The target was Endonuclease III.

Target sequence: MKRASKRITKERVHKICGILNQTYSTEYKCYLNYETPWQLLFATILSAQCTDERVNQVTEKLFVKYPTLEAFAHADLKEMEQDIYSTGFYKNKAKNLILCAGQLLERHQGQVPDRLEDLVQLAGVGRKTANVIRGNIFHEPSIVVDTHVKRISRLLYLTKNEDPVKIEQDLMKVLPREQWILYNIQIITHGRSICIARRPKCGECPLQTVCPSCEV

Starting binder sequence: MSLEELKERYKEVLKEEAEKFGYKLEDLLKEAEEQSLEEQREDLEETIKQYTELLEYNEKDPEKNKKIIKMLKDTIEIDKKKLEIVEEMIEQ

Predicted starting complex, target first:
């Protein structure tokens, strides 16, 4: 079996992206209803382990009952839990909504921040939620470089760097812009299921033909 | 410690959580069954990290923030107990 080229070419990158998009989810379109950036943020927190349709049913009433960040920040915890109960995981979601509203008021002048490092410090906001906000509100997608993205991007020879900032820059030069958010999500999934650090499943890997590091 | 013993320890933590926050134990058990152990670990680690930072911030004015401080402390305490057990379950 001939090993894939280590060179970064348009053809190899296009095949990598195509295989990732065929193998993993390409859904990141927002179906959540909102009028303001903080409403989208809160709807996204509620969407964890819940359908967008169910979240929209809840927020239709929720945003009328709590029309401001101040209303959320001062809400009664048990009442908020009842208001969002049907979204599931309502205990932490309720705490997170109250705390996040307080953080926005106290640290961000009532505005949803645009930087990834600011967003992920908000209660209930992880990398997935932050990407939804940045993509839909700020139109500023980026490639989040975690341990999976770092390791696998190096195995694919899309970067030689080890520093996450430099890796992000390399990937943004190579990958088409529309792949940036997807790449992060898809590579994390790939690294957890197939390209496992200790024992990569190269025999099952859909990227065999384009991965210079394949050990089949 | 056996997986059976770990599950009993976890249930005791859920009973403590239910008492602290006025939840039904049945709801807590159902939620634990709906997530993989890996998902639970990730959520617990994120909550502990974020809430610890929030606790440090709110403790700068403990009289004003008394209720929030208690909620943060109670949540962190429970989640740390959960995380310890979940990590052991994952290693089984």
């Amino acid at each position: 079996m001939k090993r894939a080229s280590k060179r970064i070419t348009k053809e190899r990158v296009h095949k990598i992206c195509g295989i990732l998009n065929q193998t993993y989810s390409t859904e990141y379109k927002c179906y959540l209803n909102y009028e303001t950036p903080w409403q989208l943020l809160f709807a996204t927190i509620l969407s964890a382990q819940c359908t967008d349709e169910r979240v929209n049913q809840v927020t239709e009433k929720l945003f009328v009952k709590y029309p401001t960040l101040e209303a959320f920040a001062h809400a009664d915890l048990k009442e908020m839990e009842q208001d969002i109960y049907s979204t599931g995981f309502y205990k932490n979601k309720a705490k997170n909504l109250i705390l996040c509203a307080g953080q926005l008021l106290e640290r961000h002048q009532g505005q949803v921040p645009d930087r990834l490092e600011d967003l992920v410090q908000l209660a209930g906001v992880g990398r997935k939620t932050a990407n939804v906000i940045r993509g839909n509100i700020f139109h500023e997608p980026s490639i989040v470089v975690d341990t999976h993205v770092k390791r696998i991007s190096r195995l694919l020879y899309l970067t030689k760097n080890e520093d996450p900032v430099k890796i992000e820059q390399d990937l943004m030069k190579v990958l088409p812009r529309e792949q940036w958010i997807l790449y992060n999500i898809q590579i994390i999934t790939h690294g957890r299921s197939i390209c496992i650090a200790r024992r990569p499943k190269c025999g099952e890997c859909p990227l065999q033909t384009v991965c210079p590091s394949c050990e089949v | 410690m056996s997986l059976e013993e770990l599950k009993e320890r976890y249930k005791e933590v859920l009973k403590e959580e239910a008492e602290k926050f006025g939840y039904k134990l049945e709801d807590l058990l159902k939620e634990a069954e709906e997530q993989s152990l890996e998902e639970q670990r990730e959520d617990l680690e994120e909550t502990i990290k974020q809430y610890t930072e929030l606790l440090e911030y709110n403790e700068k004015d403990p009289e004003k923030n008394k209720k929030i401080i208690k909620m943060l402390k109670d949540t962190i305490e429970i989640d740390k107990k959960k995380l310890e057990i979940v990590e052991e379950m994952i290693e089984q």

All structures and changes in binding described here were computed, and none was checked by experiment.

## Trial 1: Positions 23, 35 and 71

The calculation disfavored Y23F+Q35D+M71Q relative to the starting design, which served as the template, or running best. Binder Tyr23 had hydrogen-bonded to target Glu81, while binder Gln35 had rested on target Phe89, and binder Met71 on target Lys95 and Leu99. The mutations removed a hydroxyl, added a charge and made a greasy side chain polar. The variant could not be placed reliably, and no single mutation could be blamed.

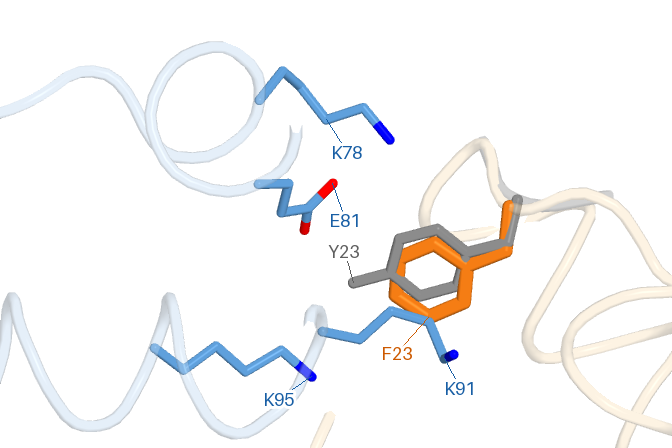
Y23F overlaid on the template's pose, with the old side chain gray, the new one orange, and target Lys78, Glu81, Lys91 and Lys95 blue. Each close-up shows one of several predicted models, with close polar atoms joined by dashes; the discussion ignores those that don't recur across predictions.

## Trial 2: Position 21

F21W was predicted to be deleterious. In the binder's first helix, Phe21 had packed against target Lys95 and used its backbone to hydrogen-bond to target Lys78. Tryptophan may have been too bulky there, although no dependable model of the complex emerged to show it.

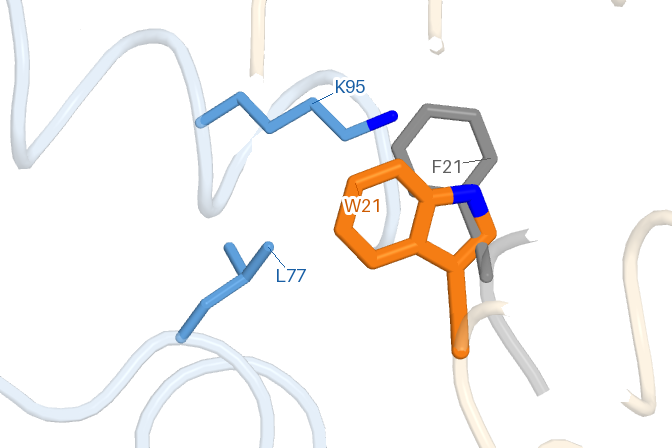
F21W beside target Leu77 and Lys95.

## Trial 3: Position 51

Y51Q, in the binder's third helix, was disfavored. The tyrosine had done two jobs, lying against target Lys95 and Leu99 and hydrogen-bonding to target Asn96. Glutamine can form hydrogen bonds but lacks a broad ring, so lost packing was a plausible cause. The variant's position on the target remained uncertain.

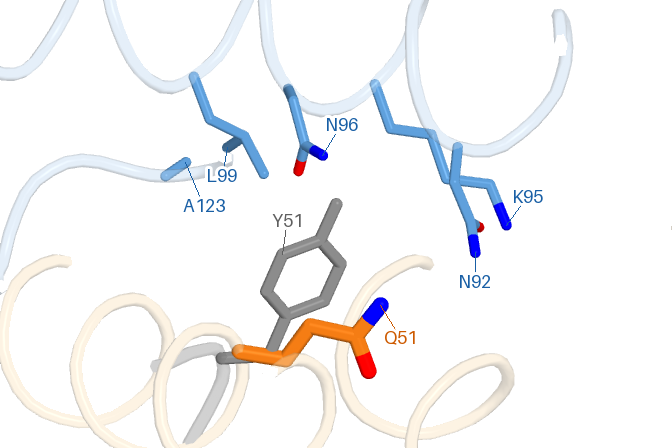
Y51Q overlaid on the template's pose, near target Lys95, Asn96 and Leu99.

## Trial 4: Positions 23, 50 and 54

Together, Y23E+Q50I+L54Q were predicted to be deleterious. Binder Gln50 had hydrogen-bonded to the target backbone at Val120, Leu122, Gly124 and Val125, which an isoleucine side chain cannot do. Binder Leu54 had touched target Leu99 and Gln103, and a glutamate replacing binder Tyr23 risked repulsion from target Glu81. Any of these changes could have mattered, and the new contacts could not be established.

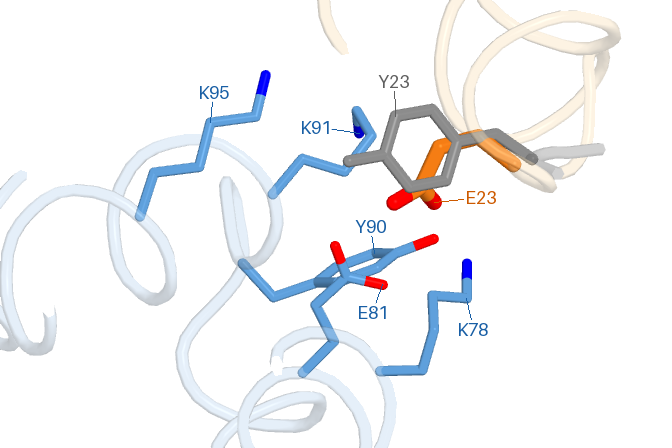
Y23E overlaid on the template's pose, near target Glu81, Tyr90 and Lys91.

## Trial 5: Positions 23, 28 and 75

Next came Y23Q+L28D+T75Y, which the calculation disfavored. Binder Tyr23 and Leu28 had both leaned on target Lys91, and binder Thr75 had hydrogen-bonded to target Lys95. Lysine has a long hydrocarbon stem, so removing its nonpolar neighbors may have been costly. With three mutations and no trustworthy pose, that remained a guess.

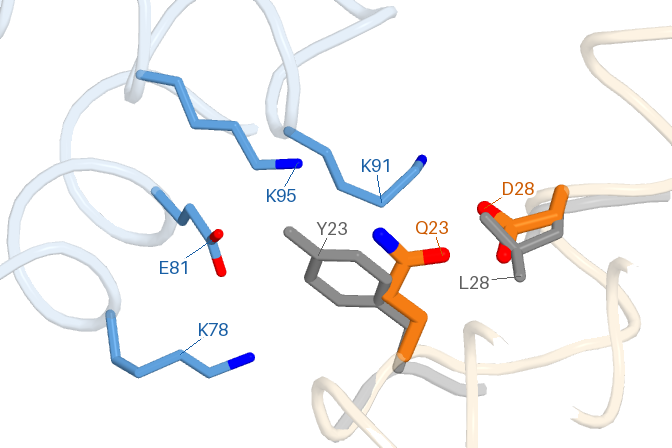
Y23Q and L28D overlaid on the template's pose, near target Glu81, Lys91 and Lys95.

## Trial 6: Position 51

For Y51W, the predicted effect was deleterious, and the binder's placement was unclear. Tryptophan kept an aromatic surface but lacked the hydroxyl with which binder Tyr51 could reach target Asn96. Taken with the glutamine result, this suggested that the site suited tyrosine's particular combination of ring size and polar tip.

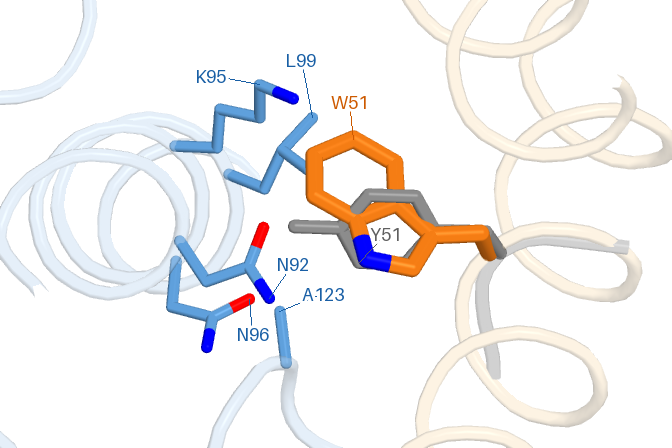
Y51W overlaid on the template's pose, near target Lys95, Asn96 and Leu99.

## Trial 7: Position 54

L54E was strongly favored by the calculation. In the binder's third helix, Leu54 had packed against target Leu99 and Gln103. Glutamate gave up the Leu99 contact but stayed against Gln103, hydrogen-bonded to it, and formed a salt bridge with target Arg107. The leucine had apparently left these polar partners unused. This variant became the template.

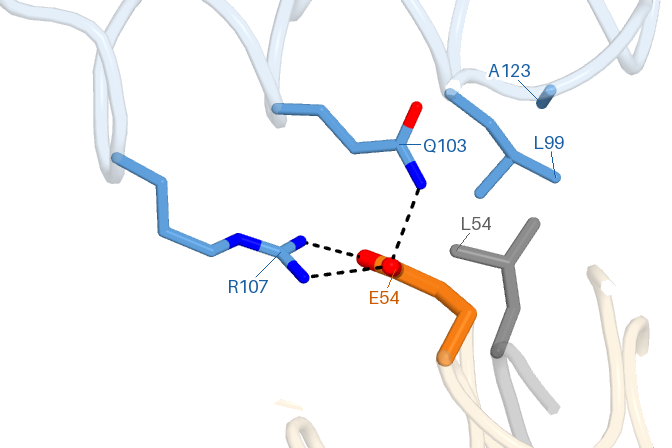
L54E among target Leu99, Gln103, Arg107 and Ala123.

## Trial 8: Position 57

The calculation disfavored Y57R. Binder Tyr57, about a helical turn beyond Glu54, had rested against target Arg107. The new arginine still touched that residue but brought a positive charge close to it, making repulsion the likely cost. The template kept its tyrosine.

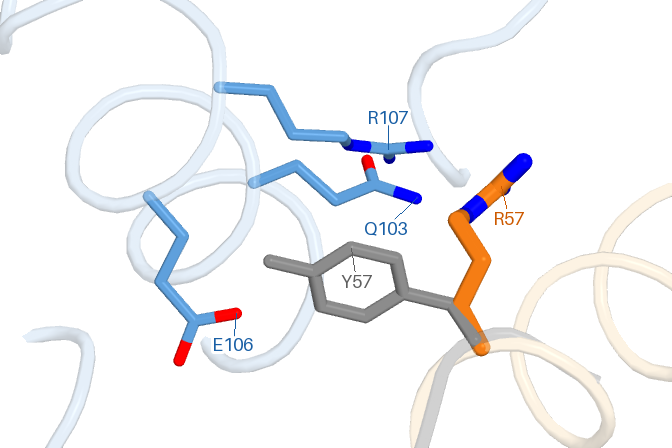
Y57R near target Gln103, Glu106 and Arg107.

## Trial 9: Position 61

The charge reversal D61K was predicted to be beneficial. Asp61, in a binder loop, had made no lasting contact with the target, whereas lysine formed a salt bridge with target Glu106. Its greater reach and opposite charge probably both helped. D61K joined L54E in the template.

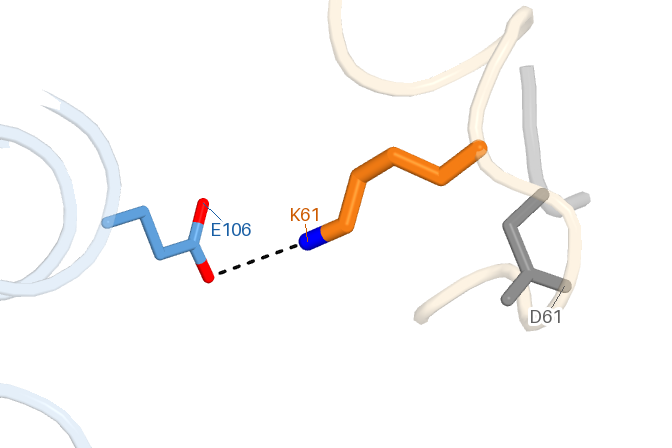
D61K with target Glu106.

## Trial 10: Position 53

E53A came out neutral in the prediction. Glu53, on the binder's third helix, had only grazed target Gln121, and alanine made no persistent contact. There seemed to be little to lose here, and the template stayed unchanged.

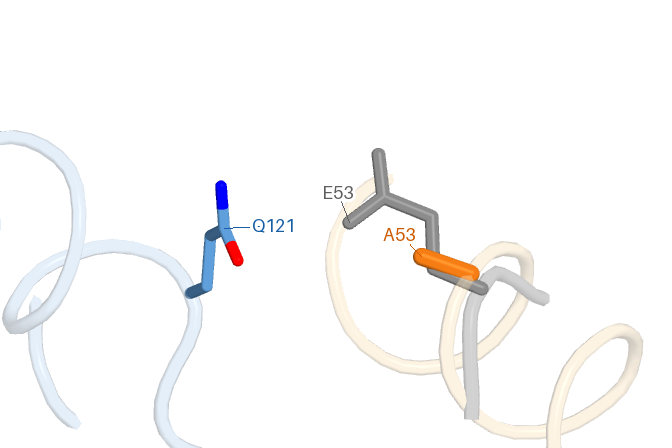
E53A with target Gln121.

## Trial 11: Positions 21, 31 and 39

F21I+E31R+E39H was predicted to be strongly deleterious. Binder residue 21 traded its contacts with target Lys78 and Lys95 for contacts with Lys91. Binder Arg31 still lay against target Phe89, but the salt bridge that Glu31 had made with target Lys91 was gone. Binder His39 packed against target Arg192, which Glu39 had only brushed.

Elsewhere, binder Tyr23 switched from target Glu81 to Asn92, binder Asp27 lost its hydrogen bond to target Tyr90, and binder Glu42 gained one to target His148. The new contacts apparently did not make up for the old, though the mutations' separate effects were unknown.

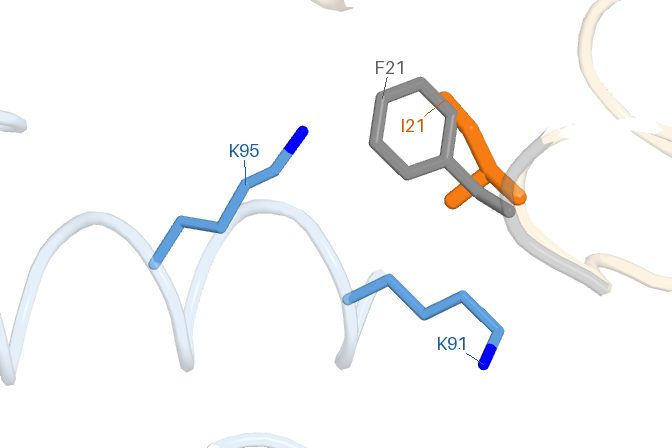
F21I near target Lys91 and Lys95, with the old binder overlaid on the new pose.

## Trial 12: Position 23

The calculation found Y23L neutral, and it was not carried forward. This binder loop residue lost its hydrogen bond and packing with target Glu81, but leucine settled against target Tyr90 and Lys91. Binder Glu17 also gained contact with target Lys91, and binder Asp27 packed against and hydrogen-bonded to target Tyr85. These gains may have offset the loss, so the bond to Glu81 appeared replaceable.

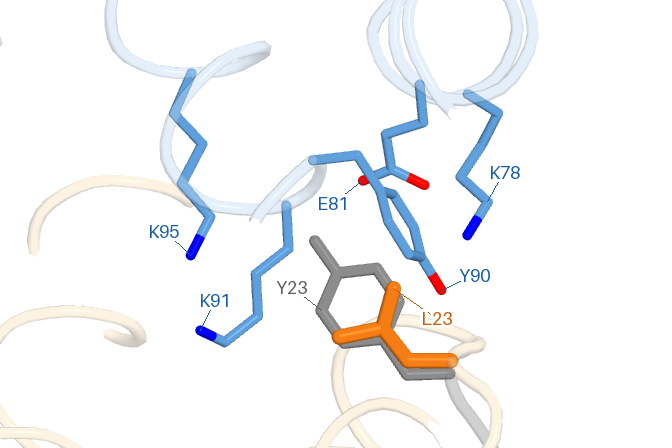
Y23L near target Glu81, Tyr90 and Lys91.

## Trial 13: Positions 22, 23 and 34

G22K+Y23Q+E34M was heavily disfavored. Neither Lys22 nor Gln23 in the binder loop held on to the target, and binder residue 34 exchanged a glancing contact with target Phe89 for one with Arg198. The whole binder shifted: its Phe21 left target Lys78 and Lys95, and its Asp27 left target Tyr90, although its Glu39 gained a hydrogen bond to target His148. Losing glycine's flexibility or tyrosine's packing could have unsettled the loop, but neither effect was isolated.

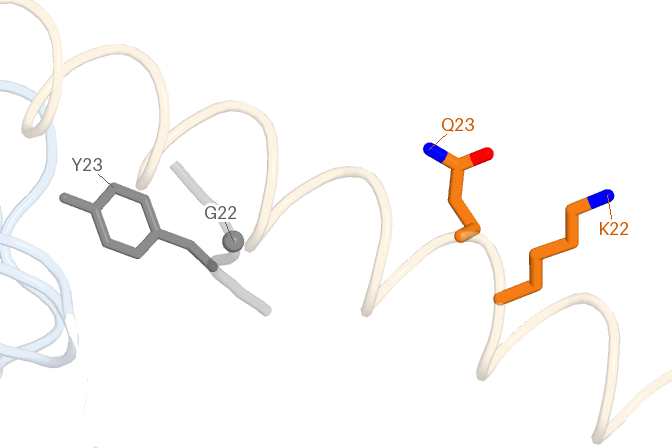
G22K and Y23Q, with the old binder overlaid on the new pose and no target residue near enough to draw.

## Trial 14: Position 71

On its own, M71Y was predicted to be strongly deleterious. Met71, in the binder's fourth helix, had nestled against target Leu77, Lys95 and Leu99, and tyrosine retained only Lys95. Binder Ile68 and Leu72 also lost touch with target Leu99, and binder Thr75 lost its hydrogen bond to target Lys95. The rigid ring probably could not fit where flexible methionine had, and so disturbed its neighbors along the helix.

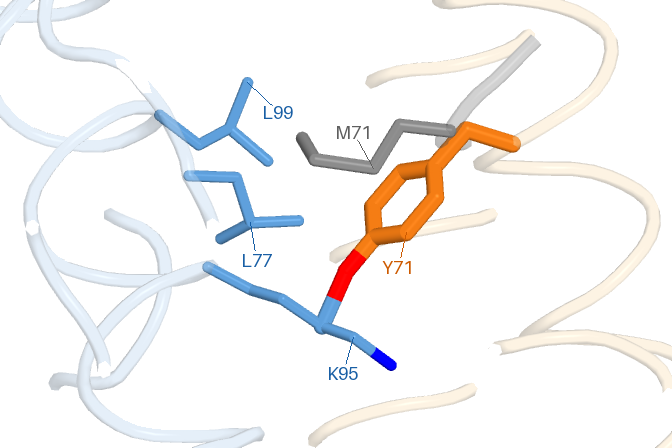
M71Y beside target Leu77, Lys95 and Leu99.

## Trial 15: Positions 46, 53 and 91

The calculation favored E46L+E53A+E91A. Binder Glu46 had hydrogen-bonded to the backbone of target Gly126, and leucine packed against that glycine instead. Binder Ala53 gave up a faint contact with target Gln121, and binder residue 91 had no stable contact before or after.

Glycine leaves its backbone accessible, and leucine may have covered it without the cost of stripping water from a charge. E53A alone had been neutral, but neither other mutation was tested separately, and removing three negative charges could also have mattered. All three mutations entered the template.

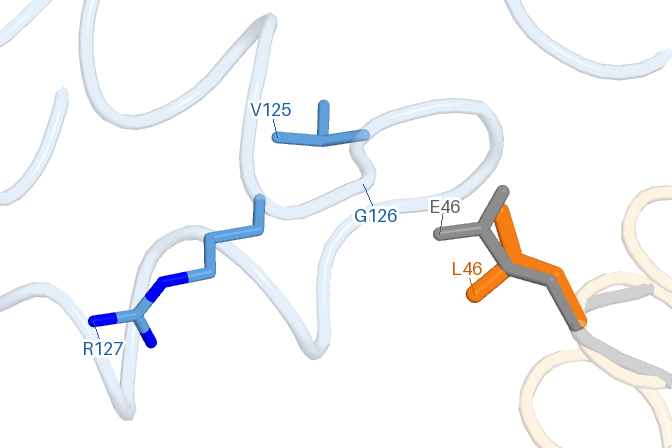
E46L beside target Val125, Gly126 and Arg127.

## Trial 16: Position 57

Y57N was predicted to be neutral and was not retained. Asparagine scarcely reached target Arg107, against which the tyrosine had packed, and binder Glu54 now sat near the like charge of target Glu106. The contacts did not explain why this cost nothing. Still, it suggested that arginine's earlier penalty came from its charge more than from loss of the ring.

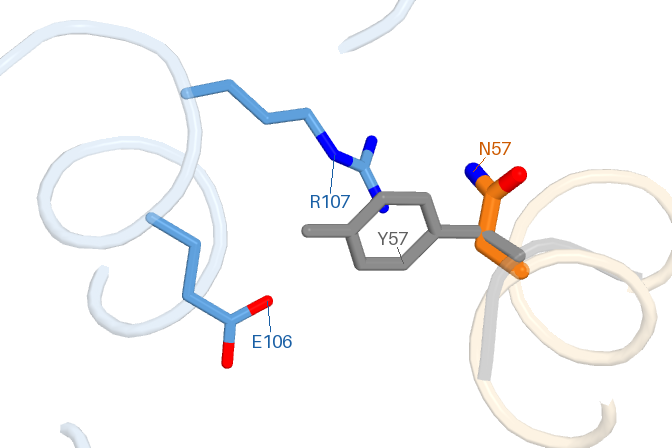
Y57N near target Glu106 and Arg107.

## Trial 17: Positions 31, 50 and 72

The prediction for E31D+Q50F+L72I was strongly deleterious, with no reliable bound arrangement. Phenylalanine could not reproduce binder Gln50's hydrogen bonds to the target backbone. The subtler mutations might also have contributed, by shortening the acid that paired with target Lys91 and reshaping the side chain that met target Leu99.

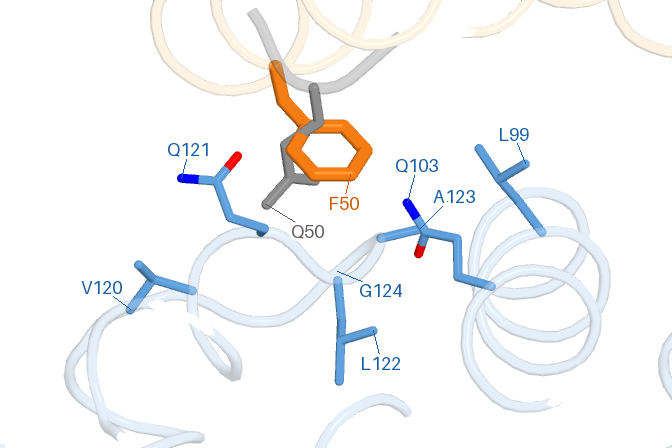
Q50F near target Val120, Gln121, Leu122 and Gly124.

## Trial 18: Positions 28, 50 and 71

L28Q+Q50L+M71Y was strongly disfavored by the calculation, and its pose could not be resolved. The binder gave up a leucine that had rested on target Lys91, along with the amide that had bonded to the target backbone around Leu122. Because M71Y alone had been heavily disfavored on an earlier template, the result could not be pinned on Q50L.

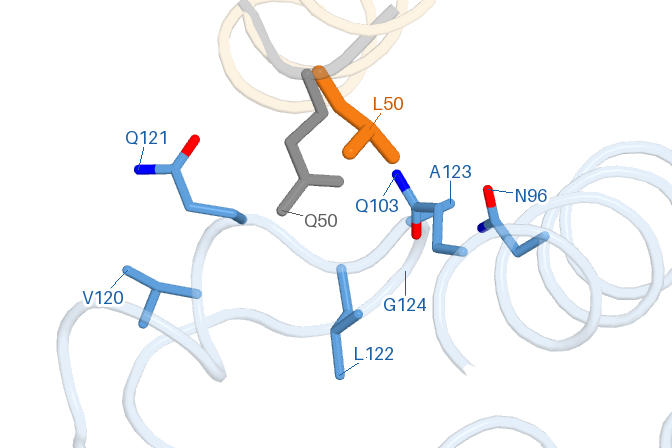
Q50L overlaid on the template's pose, near target Val120, Leu122 and Gly124.

## The overall picture

The best design came from trial 15 and carried E46L+E53A+L54E+D61K+E91A. It was strongly favored over the starting design, and its interface was predicted with confidence.

Final binder sequence: MSLEELKERYKEVLKEEAEKFGYKLEDLLKEAEEQSLEEQREDLELTIKQYTAELEYNEKKPEKNKKIIKMLKDTIEIDKKKLEIVEEMIAQ

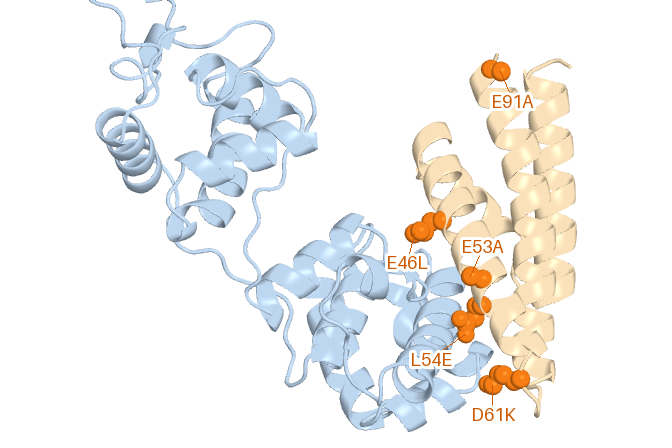
The final complex, with the target pale blue, the binder pale orange, and side chains that differ from the start as orange spheres.

The predictions most clearly favored complementary charges along one target helix: glutamate at binder position 54 for target Gln103 and Arg107, and lysine at binder position 61 for target Glu106. Around target Lys95 and Leu99, they favored close packing by binder Phe21, Tyr51 and Met71, supported by Ile68, Leu72 and Thr75, with Tyr51 also bonding to target Asn96.

They also favored designs with binder Gln50 hydrogen-bonded to the target backbone, binder Leu46 against target Gly126, and binder Leu28 and Glu31 beside target Lys91, though that evidence came only from combined mutations. Binder position 23 accepted tyrosine or leucine, both able to pack against target Lys91, while positions 53 and 57 tolerated smaller side chains.

The changes to avoid, by these predictions, were bulkier rings at binder positions 21, 51 and 71, loss of the ring at 51, a positive charge at 57 beside target Arg107, and, less certainly, a nonpolar replacement for binder Gln50.